# Designing an antibody Fv against a Bacteroidota acylphosphatase

The target, acylphosphatase from Bacteroidota: MTKHYNITVKGIVQGVWYRKNTQDKARELEIKGFVKNLPNGDVYLEAEGNEQQLKLLLDWCAIGPEHARVEHVSFEEADLKSFRHFEIER

The starting Fv, numbered sequentially along each chain (H: marks heavy, L: light, and unprefixed residues are the target's): VH: QVQLVESGGGVVRPGRSLRLSCAASGFTLSFYIMNWVRQAPGKGLEWVAYIQLSGVKKYYRDSVKGRFTISRDDSKNTLYLQMNSLRTEDTAVYYCARGHDEGVINPSGSGALDVWGLGTTVTVSS VL: DIVMTQSPLSLSVTPGEPASISCRSSQSLVNTLGDRNLDWYLQKPGHSPQLLIYLASNRFSGVPDRFSGSGSGTEYTLKISRVEAEDVGVYYCMQNRDRLYTFGQGTKLEIK

Here is the predicted structure of the unmutated complex.
Amino acid sequence: MTKHYNITVKGIVQGVWYRKNTQDKARELEIKGFVKNLPNGDVYLEAEGNEQQLKLLLDWCAIGPEHARVEHVSFEEADLKSFRHFEIER
Amino acid sequence: QVQLVESGGGVVRPGRSLRLSCAASGFTLSFYIMNWVRQAPGKGLEWVAYIQLSGVKKYYRDSVKGRFTISRDDSKNTLYLQMNSLRTEDTAVYYCARGHDEGVINPSGSGALDVWGLGTTVTVSS
Amino acid sequence: DIVMTQSPLSLSVTPGEPASISCRSSQSLVNTLGDRNLDWYLQKPGHSPQLLIYLASNRFSGVPDRFSGSGSGTEYTLKISRVEAEDVGVYYCMQNRDRLYTFGQGTKLEIK
Repeated sequence: MTKHYNITVKGIVQGVWYRKNTQDKARELEIKGFVKNLPNGDVYLEAEGNEQQLKLLLDWCAIGPEHARVEHVSFEEADLKSFRHFEIER
Repeated sequence: QVQLVESGGGVVRPGRSLRLSCAASGFTLSFYIMNWVRQAPGKGLEWVAYIQLSGVKKYYRDSVKGRFTISRDDSKNTLYLQMNSLRTEDTAVYYCARGHDEGVINPSGSGALDVWGLGTTVTVSS
Repeated sequence: DIVMTQSPLSLSVTPGEPASISCRSSQSLVNTLGDRNLDWYLQKPGHSPQLLIYLASNRFSGVPDRFSGSGSGTEYTLKISRVEAEDVGVYYCMQNRDRLYTFGQGTKLEIK
């Protein structure tokens, strides 16, 4: 069953290729959605997939790419938007 | 009404194995990082392991790494600790404990333990 | 591993008087967001531990306001403004700044 999570990542997470690596991981997991930088320094993403795929993505988000320093990841379930791809948004 | 109940403790000789279970009720395990903490008789608390949401990422104290395996079965709302090659220094009350705040994953912080089980006693003696 | 050192390891307090327990870490517990990753727990005689304070200074739900936490960096303090009989037990600090969580040795609080 497809679910939708809104995900917020805090820490030193911008300017470290976080969005590109998130896109690559999401595509590997067959997750649809988007990832973007927020003005406050957070990375925000919305992701759609089955519960195990989303848990794998969340666990990865808590680690991030090599130069990231992830301090906090939070998520909440929301209504499906039926994304077709996983894209980086501006 | 939120509760954690451990079971599977016992008395065993060194080198043997035990599997601990922790049954959760009143909440859903699947949205929490879960932990094992132990306490040797007359001693302080010692963190043992935790497991992330997917069940794939696991972290252990060095003294149990390679011998203990933490696992979760979210469909049964149950946390496990497989303890192999037990040593006398593993003698303790073992608690399962829930990470703070549903829907929060803190890889390096704010992993407060807000719900604790009643504990199950493991005694390793020759 | 981050080493956590509590002092005192034991204290006796007259009911109604204040108590103070300190915890020192071998490394800063402050993360890049400024969070102070230090918790306080109480284990009453014969019971499982219970959370008192998280993120150095936030009282957990149901914890009386006579308990307060403070500190930053490597130095943290738990204060009880007026000790009551139900406050007896062993107090532990725990760091969760690192993936390998560690507790202090514990501080036993007794009533005189």

All structures and outcomes here were computed, so each verdict came from a prediction and none from an assay.

## CDR-L1 and the loops by the target helix

Step 1 was L:L33I in CDR-L1, and as a result predicted affinity held. Isoleucine lay against target strand residues K10, G11 and E71 just as leucine had, so the branching of the side chain apparently mattered little. The starting design remained the parent sequence.

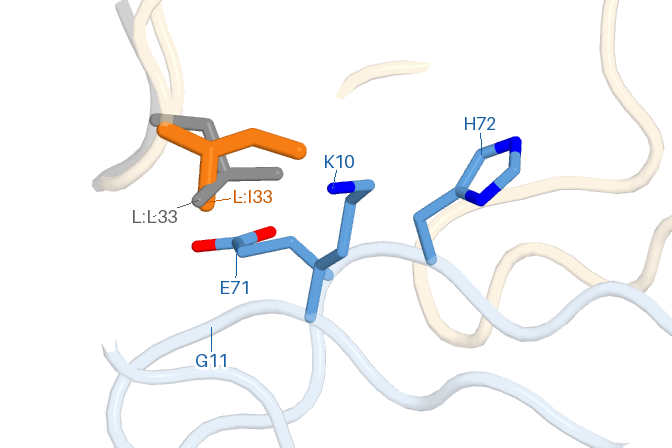
L:L33I beside target K10, G11, E71 and H72, with the old side chain gray, the new one orange and target residues blue. Only one of the repeated predictions is pictured each time, with dashes for its possible hydrogen bonds; the description keeps to bonds found in a majority of the models.

Step 2 tried H:L53D in CDR-H2, and the takeaway was that predicted binding deteriorated sharply. Leucine had rested on K55 and F75, its backbone hydrogen-bonded to D59, whereas the variant could not be placed reliably. Aspartate probably removed a greasy contact while bringing negative charge near D59. The edit was dropped.

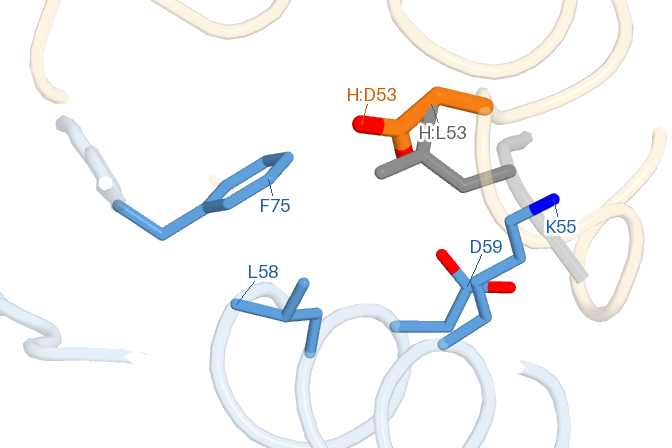
H:L53D laid onto the parent pose, with target K55, L58, D59 and F75.

In step 3, H:T28S in CDR-H1 left modelled target engagement comparable to the parent sequence. Neither residue made a lasting target contact, so the lost methyl group presumably had no job at the interface. Threonine stayed.

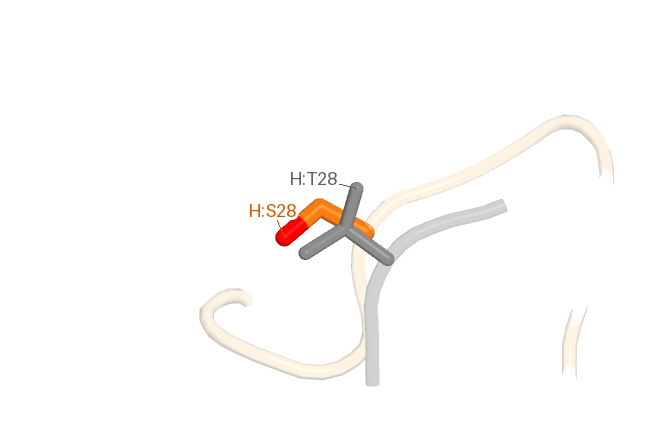
H:T28S, with no target residue near enough to draw.

Step 4 combined H:Q52K and H:L53W in CDR-H2 with H:V104W in CDR-H3. Relative to the parent sequence, they seemed to strongly disfavor the predicted complex, and were discarded. H:Q52 had touched D59, H:L53 had touched K55 and F75, and H:V104 had touched H72, but now no dependable pose emerged. Lysine near D59 looked attractive on charge alone, while the tryptophans may have been too bulky; their effects could not be separated.

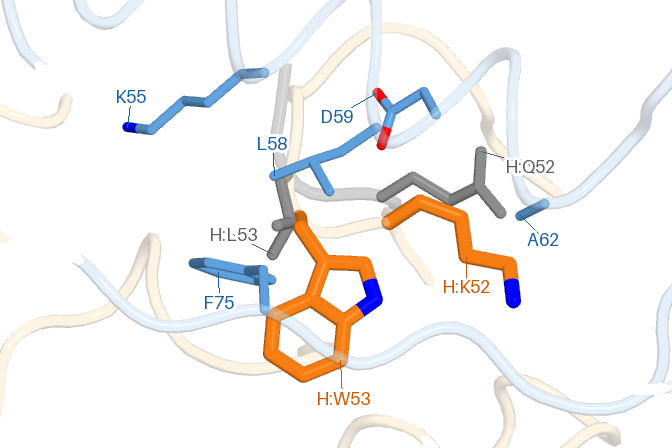
H:L53W and H:Q52K laid onto the parent pose, with target K55, L58, D59, A62 and F75.

Step 5 made H:S54I in CDR-H2 with L:N31K and L:L33E in CDR-L1. Per the model, they probably lowered affinity greatly, and none was kept. The small H:S54 had nestled against K55 and L56 and hydrogen-bonded to target Q52 and D59, while both light-chain residues had met E71. The variant had no trustworthy placement. Losing the serine hydroxyl and putting glutamate beside E71 were both plausible causes.

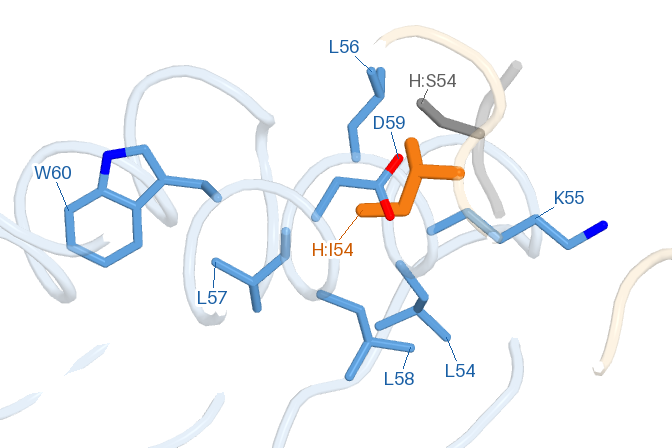
H:S54I laid onto the parent pose, with target L54 through W60.

## CDR-H3 and the target strand around E71

Step 6 was H:S110T in CDR-H3, and as a result predicted affinity hardly moved. Serine had grazed H72, and threonine made no persistent contact. Elsewhere H:F31 picked up Y5, E51 and K55 without evident benefit, so the parent sequence stood.

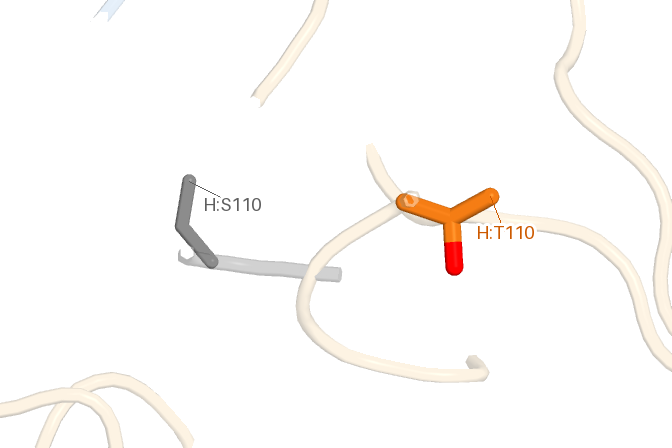
H:S110T, with the old binder laid onto the new pose and no target residue near enough to draw.

Step 7 joined H:Q52K and L:L33S to H:I105L in CDR-H3. The takeaway was a steep fall in predicted binding, and the set was rejected. H:I105 had linked two parts of the site, packing against helix residue L58 while pairing its backbone with strand residue V73. The variant found no convincing pose. Leucine might have fitted differently there, but the edits facing D59 and the K10 patch could equally have been responsible.

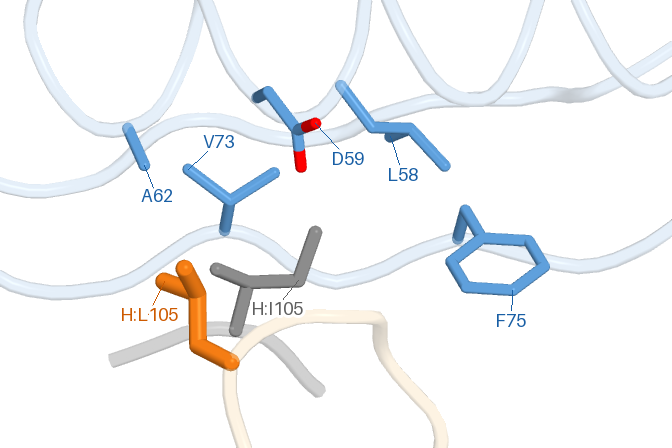
H:I105L with target L58, D59, A62, V73 and F75.

In step 8, H:N106Y and H:P107V in CDR-H3, with L:N31D, gave modelled engagement comparable to the parent sequence, which was retained. Tyrosine kept asparagine's contact with H72. Valine kept proline's contact with V70, lost A62, and gained packing and a backbone hydrogen bond with E71. L:D31 still touched E71, now placing like charges together. Gains and costs may have cancelled, or all been small.

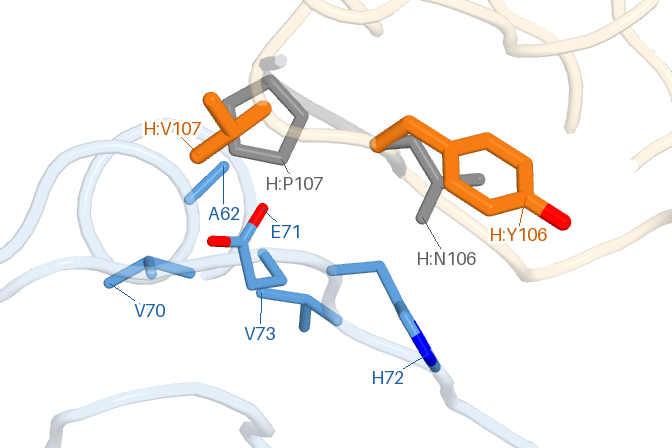
H:P107V and H:N106Y with target A62 and V70 through V73.

Step 9 brought together H:Q52D, H:V104Y and, in CDR-L1, L:T32I. Relative to the parent sequence, they appeared to weaken the predicted complex severely, and were dropped. L:T32 had leaned on I12 and E71 and hydrogen-bonded to E71 through both backbone and side chain. Isoleucine lacked the hydroxyl, and H:D52 would have faced the acidic D59. With no reliable pose, these remained suspects, as did the larger residue by H72.

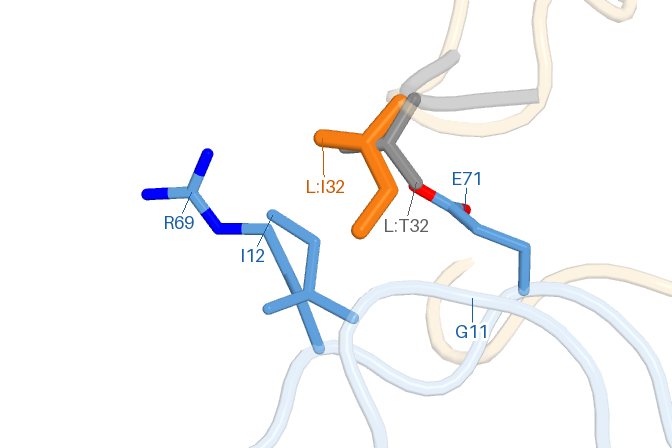
L:T32I laid onto the parent pose, with target G11, I12, R69 and E71.

## The surface around F75, D59 and H72

Step 10 tried H:L53R alone. Per the model, it probably cut affinity drastically, so leucine stayed. No credible pose replaced the one with leucine on K55 and F75. Arginine might have paired with D59, yet both charges had now failed here, suggesting that the position needed nonpolar packing against the F75 ring and the aliphatic stem of K55.

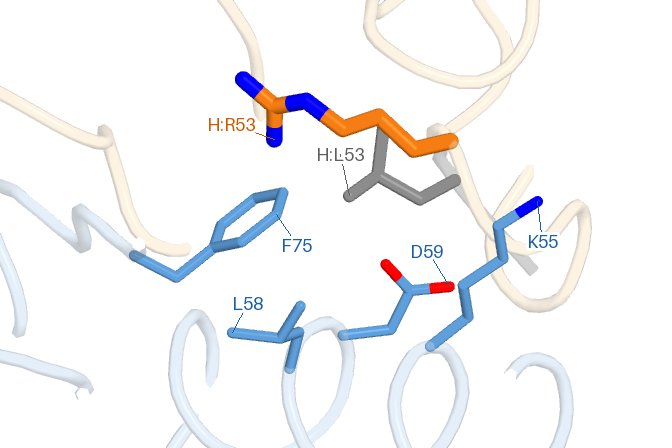
H:L53R laid onto the parent pose, with target K55, L58, D59 and F75.

Step 11 was H:G103F in CDR-H3, and as a result predicted affinity increased. Glycine had offered F75 only a backbone hydrogen bond; phenylalanine preserved it and added packing against the same residue. H:F31 also gained E51 and K55, while L:L33 lost G11. Covering an aromatic target residue without disturbing the backbone pairing was the likely benefit. This variant became the parent sequence.

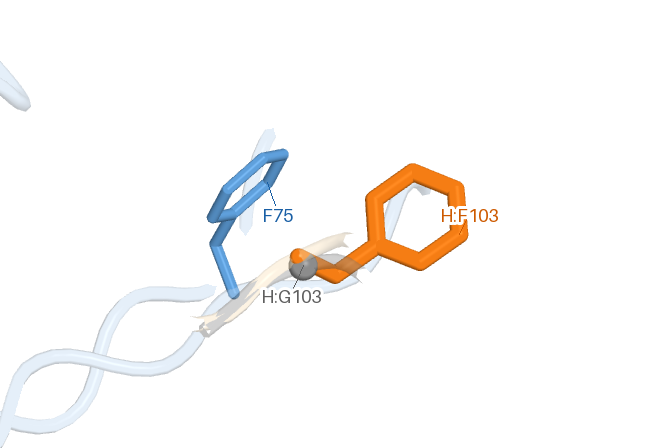
H:G103F with target F75.

Step 12 combined H:Q52L, H:N106Y and, in CDR-L3, L:D98E. The takeaway was a large improvement in predicted binding, and all three were carried forward. Leucine lay against D59 as glutamine had. Tyrosine settled on H72, where asparagine had by then only brushed E71 and H72, and neither acid at L:98 held a target contact. Ring packing on histidine was an appealing explanation, but H:N106Y had also been in the neutral step 8, so it could not take the credit alone.

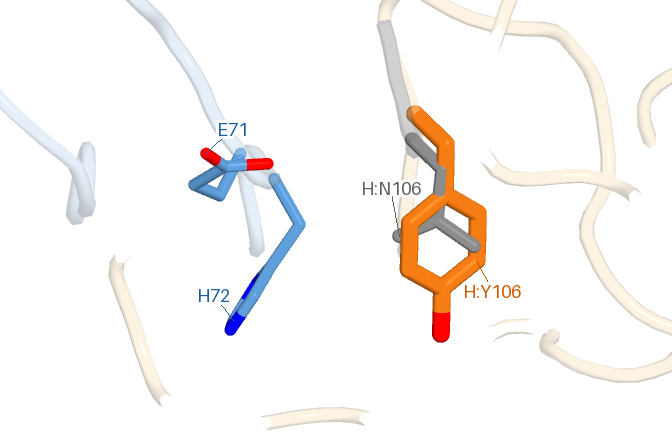
H:N106Y with target E71 and H72.

## CDR-H1 and the patch around K55

In step 13, H:F31L in CDR-H1 reduced modelled engagement relative to the parent sequence. Phenylalanine had spanned Y5, E51, K55 and F75, whereas leucine reached only F75, and neighboring H:S30 lost its hydrogen bond to K55. Hydrophobicity alone seemed insufficient without the breadth of the ring. Phenylalanine stayed.

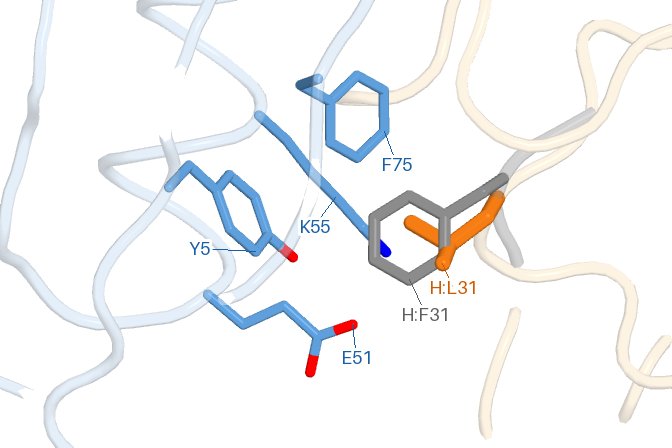
H:F31L with target Y5, E51, K55 and F75.

Step 14 repeated H:F31L alongside H:S108V in CDR-H3 and L:N37R in CDR-L1. Relative to the parent sequence, the set seemed to disfavor the predicted complex, and was not kept. Leucine now merely skimmed Y5, and the H:S30 bond to K55 disappeared again. The other two positions had no stable target contact before or after, so, given step 13, the missing ring was the simplest explanation.

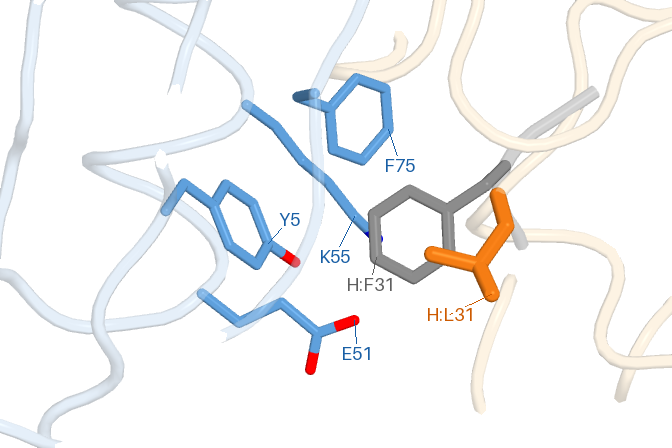
H:F31L as made in step 14, with target Y5, E51, K55 and F75.

## Across the helix and its neighboring strand

Step 15 made H:K57Y in CDR-H2 with L:N31D and L:N37R. Per the model, they probably boosted affinity, and the variant became the parent sequence. Lysine had touched only I63; tyrosine covered both D59 and I63, a helical turn apart, and H:L53 gained L58. L:D31 stayed against E71 but traded a hydrogen bond for a like-charge approach, while L:R37 had no consistent target contact. Broader packing on the helix seemed the likeliest cause, though the tyrosine was never tested alone.

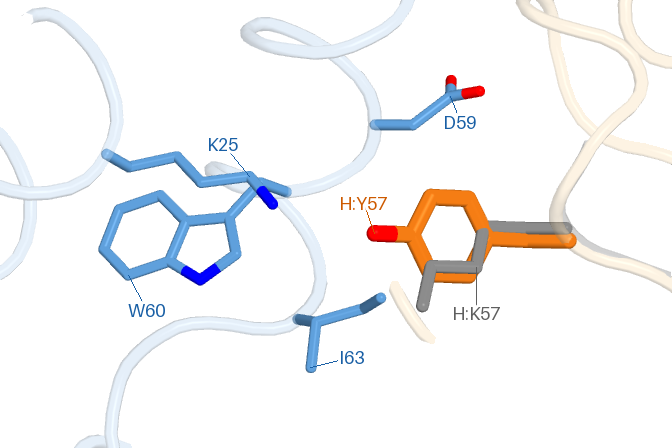
H:K57Y with target K25, D59, W60 and I63.

Step 16 introduced H:V104F, H:Y106H and L:L33T, and as a result predicted affinity decreased. H:F104 kept H72 and added S74, H:H106 still met H72, and L:T33 kept E71 but lost K10. The smaller residues at H:106 and L:33 may have given up useful surface, or the new ring may have fitted poorly despite its reach. None was adopted.

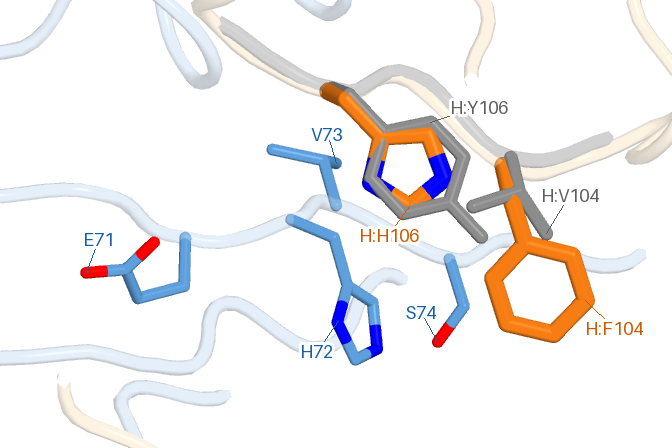
H:V104F and H:Y106H with target E71 through S74.

Step 17 paired H:I105V with the reversions L:D31N and L:E98D. The takeaway was that predicted binding held steady, leaving the parent sequence in place. Valine lost L58 but kept A62 and the backbone bond to V73. L:N31 touched E71 without the charge conflict, and L:98 still lacked a lasting contact. Unless the effects offset one another, neither light-chain edit had contributed much to the earlier gains.

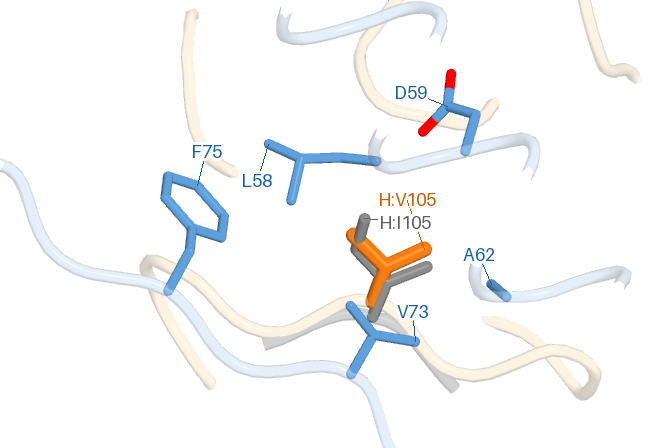
H:I105V with target L58, D59, A62, V73 and F75.

In step 18, H:S30Y in CDR-H1, with H:L52K and H:I105N, greatly reduced modelled engagement, and the set was discarded. H:S30 had bonded to K55 through its backbone, H:L52 had lain on D59, and H:I105 had packed against L58 and A62. The variant could not be positioned with confidence. A polar amide probably suited that nonpolar patch badly, although lysine at H:52 had also accompanied a large loss every time it appeared.

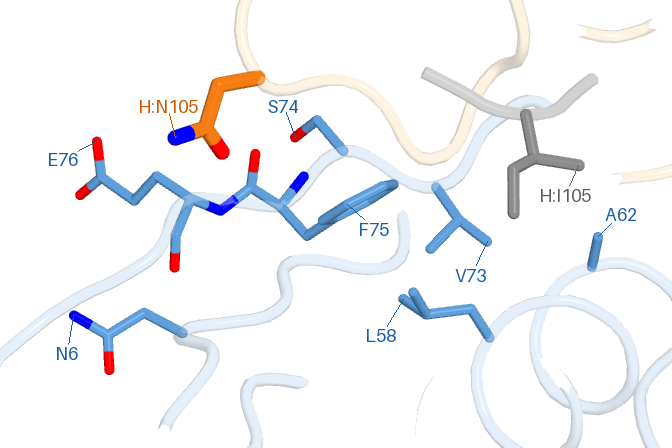
H:I105N laid onto the parent pose, with target residues including L58, A62, V73 and F75.

## What the target wants from a binder

The best design came from step 15 and was predicted to bind far better than the start. It carried H:Q52L, H:K57Y, H:G103F, H:N106Y, L:N31D, L:N37R and L:D98E.

Its sequence: VH: QVQLVESGGGVVRPGRSLRLSCAASGFTLSFYIMNWVRQAPGKGLEWVAYILLSGVYKYYRDSVKGRFTISRDDSKNTLYLQMNSLRTEDTAVYYCARGHDEFVIYPSGSGALDVWGLGTTVTVSS VL: DIVMTQSPLSLSVTPGEPASISCRSSQSLVDTLGDRRLDWYLQKPGHSPQLLIYLASNRFSGVPDRFSGSGSGTEYTLKISRVEAEDVGVYYCMQNRERLYTFGQGTKLEIK

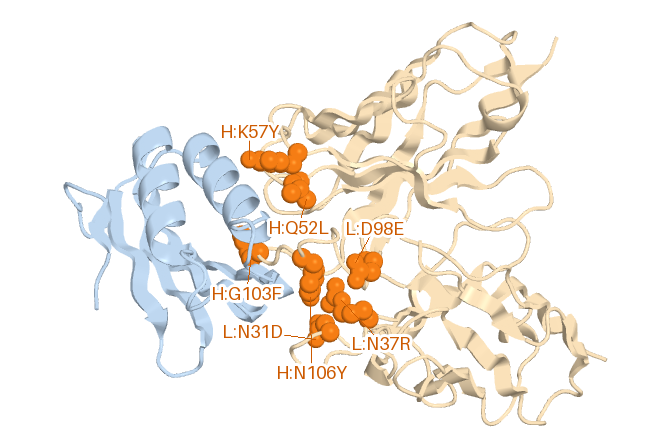
The final complex, with the target pale blue, the binder pale orange and side chains that differ from the start as orange spheres.

The predictions favored nonpolar and aromatic packing around a preserved set of hydrogen bonds. The clearest evidence, from single edits, lay around target F75: phenylalanine at H:31 and H:103, and leucine at H:53. Along the helix, the favored designs had leucine at H:52, a small hydrogen-bonding serine at H:54 and tyrosine at H:57. Along the strand, they had valine at H:104, isoleucine or valine at H:105 and tyrosine at H:106, with the CDR-H3 backbone paired to V73 and F75. These preferences came from combined edits and were less certain.

Polar anchors persisted in the best design: L:T32 hydrogen-bonded to E71, and salt bridges ran from L:R97 to E71 and from framework H:D74 to K55, though neither bridge was tested. Conservative edits at H:28, H:110 and L:33 made little difference.

The predictions argued against either charge at H:53 and against trading the H:31 ring for leucine. More tentatively, they disfavored charge at H:52, large aromatics at H:104, a polar residue at H:105, and loss of the hydroxyl at H:54 or L:32.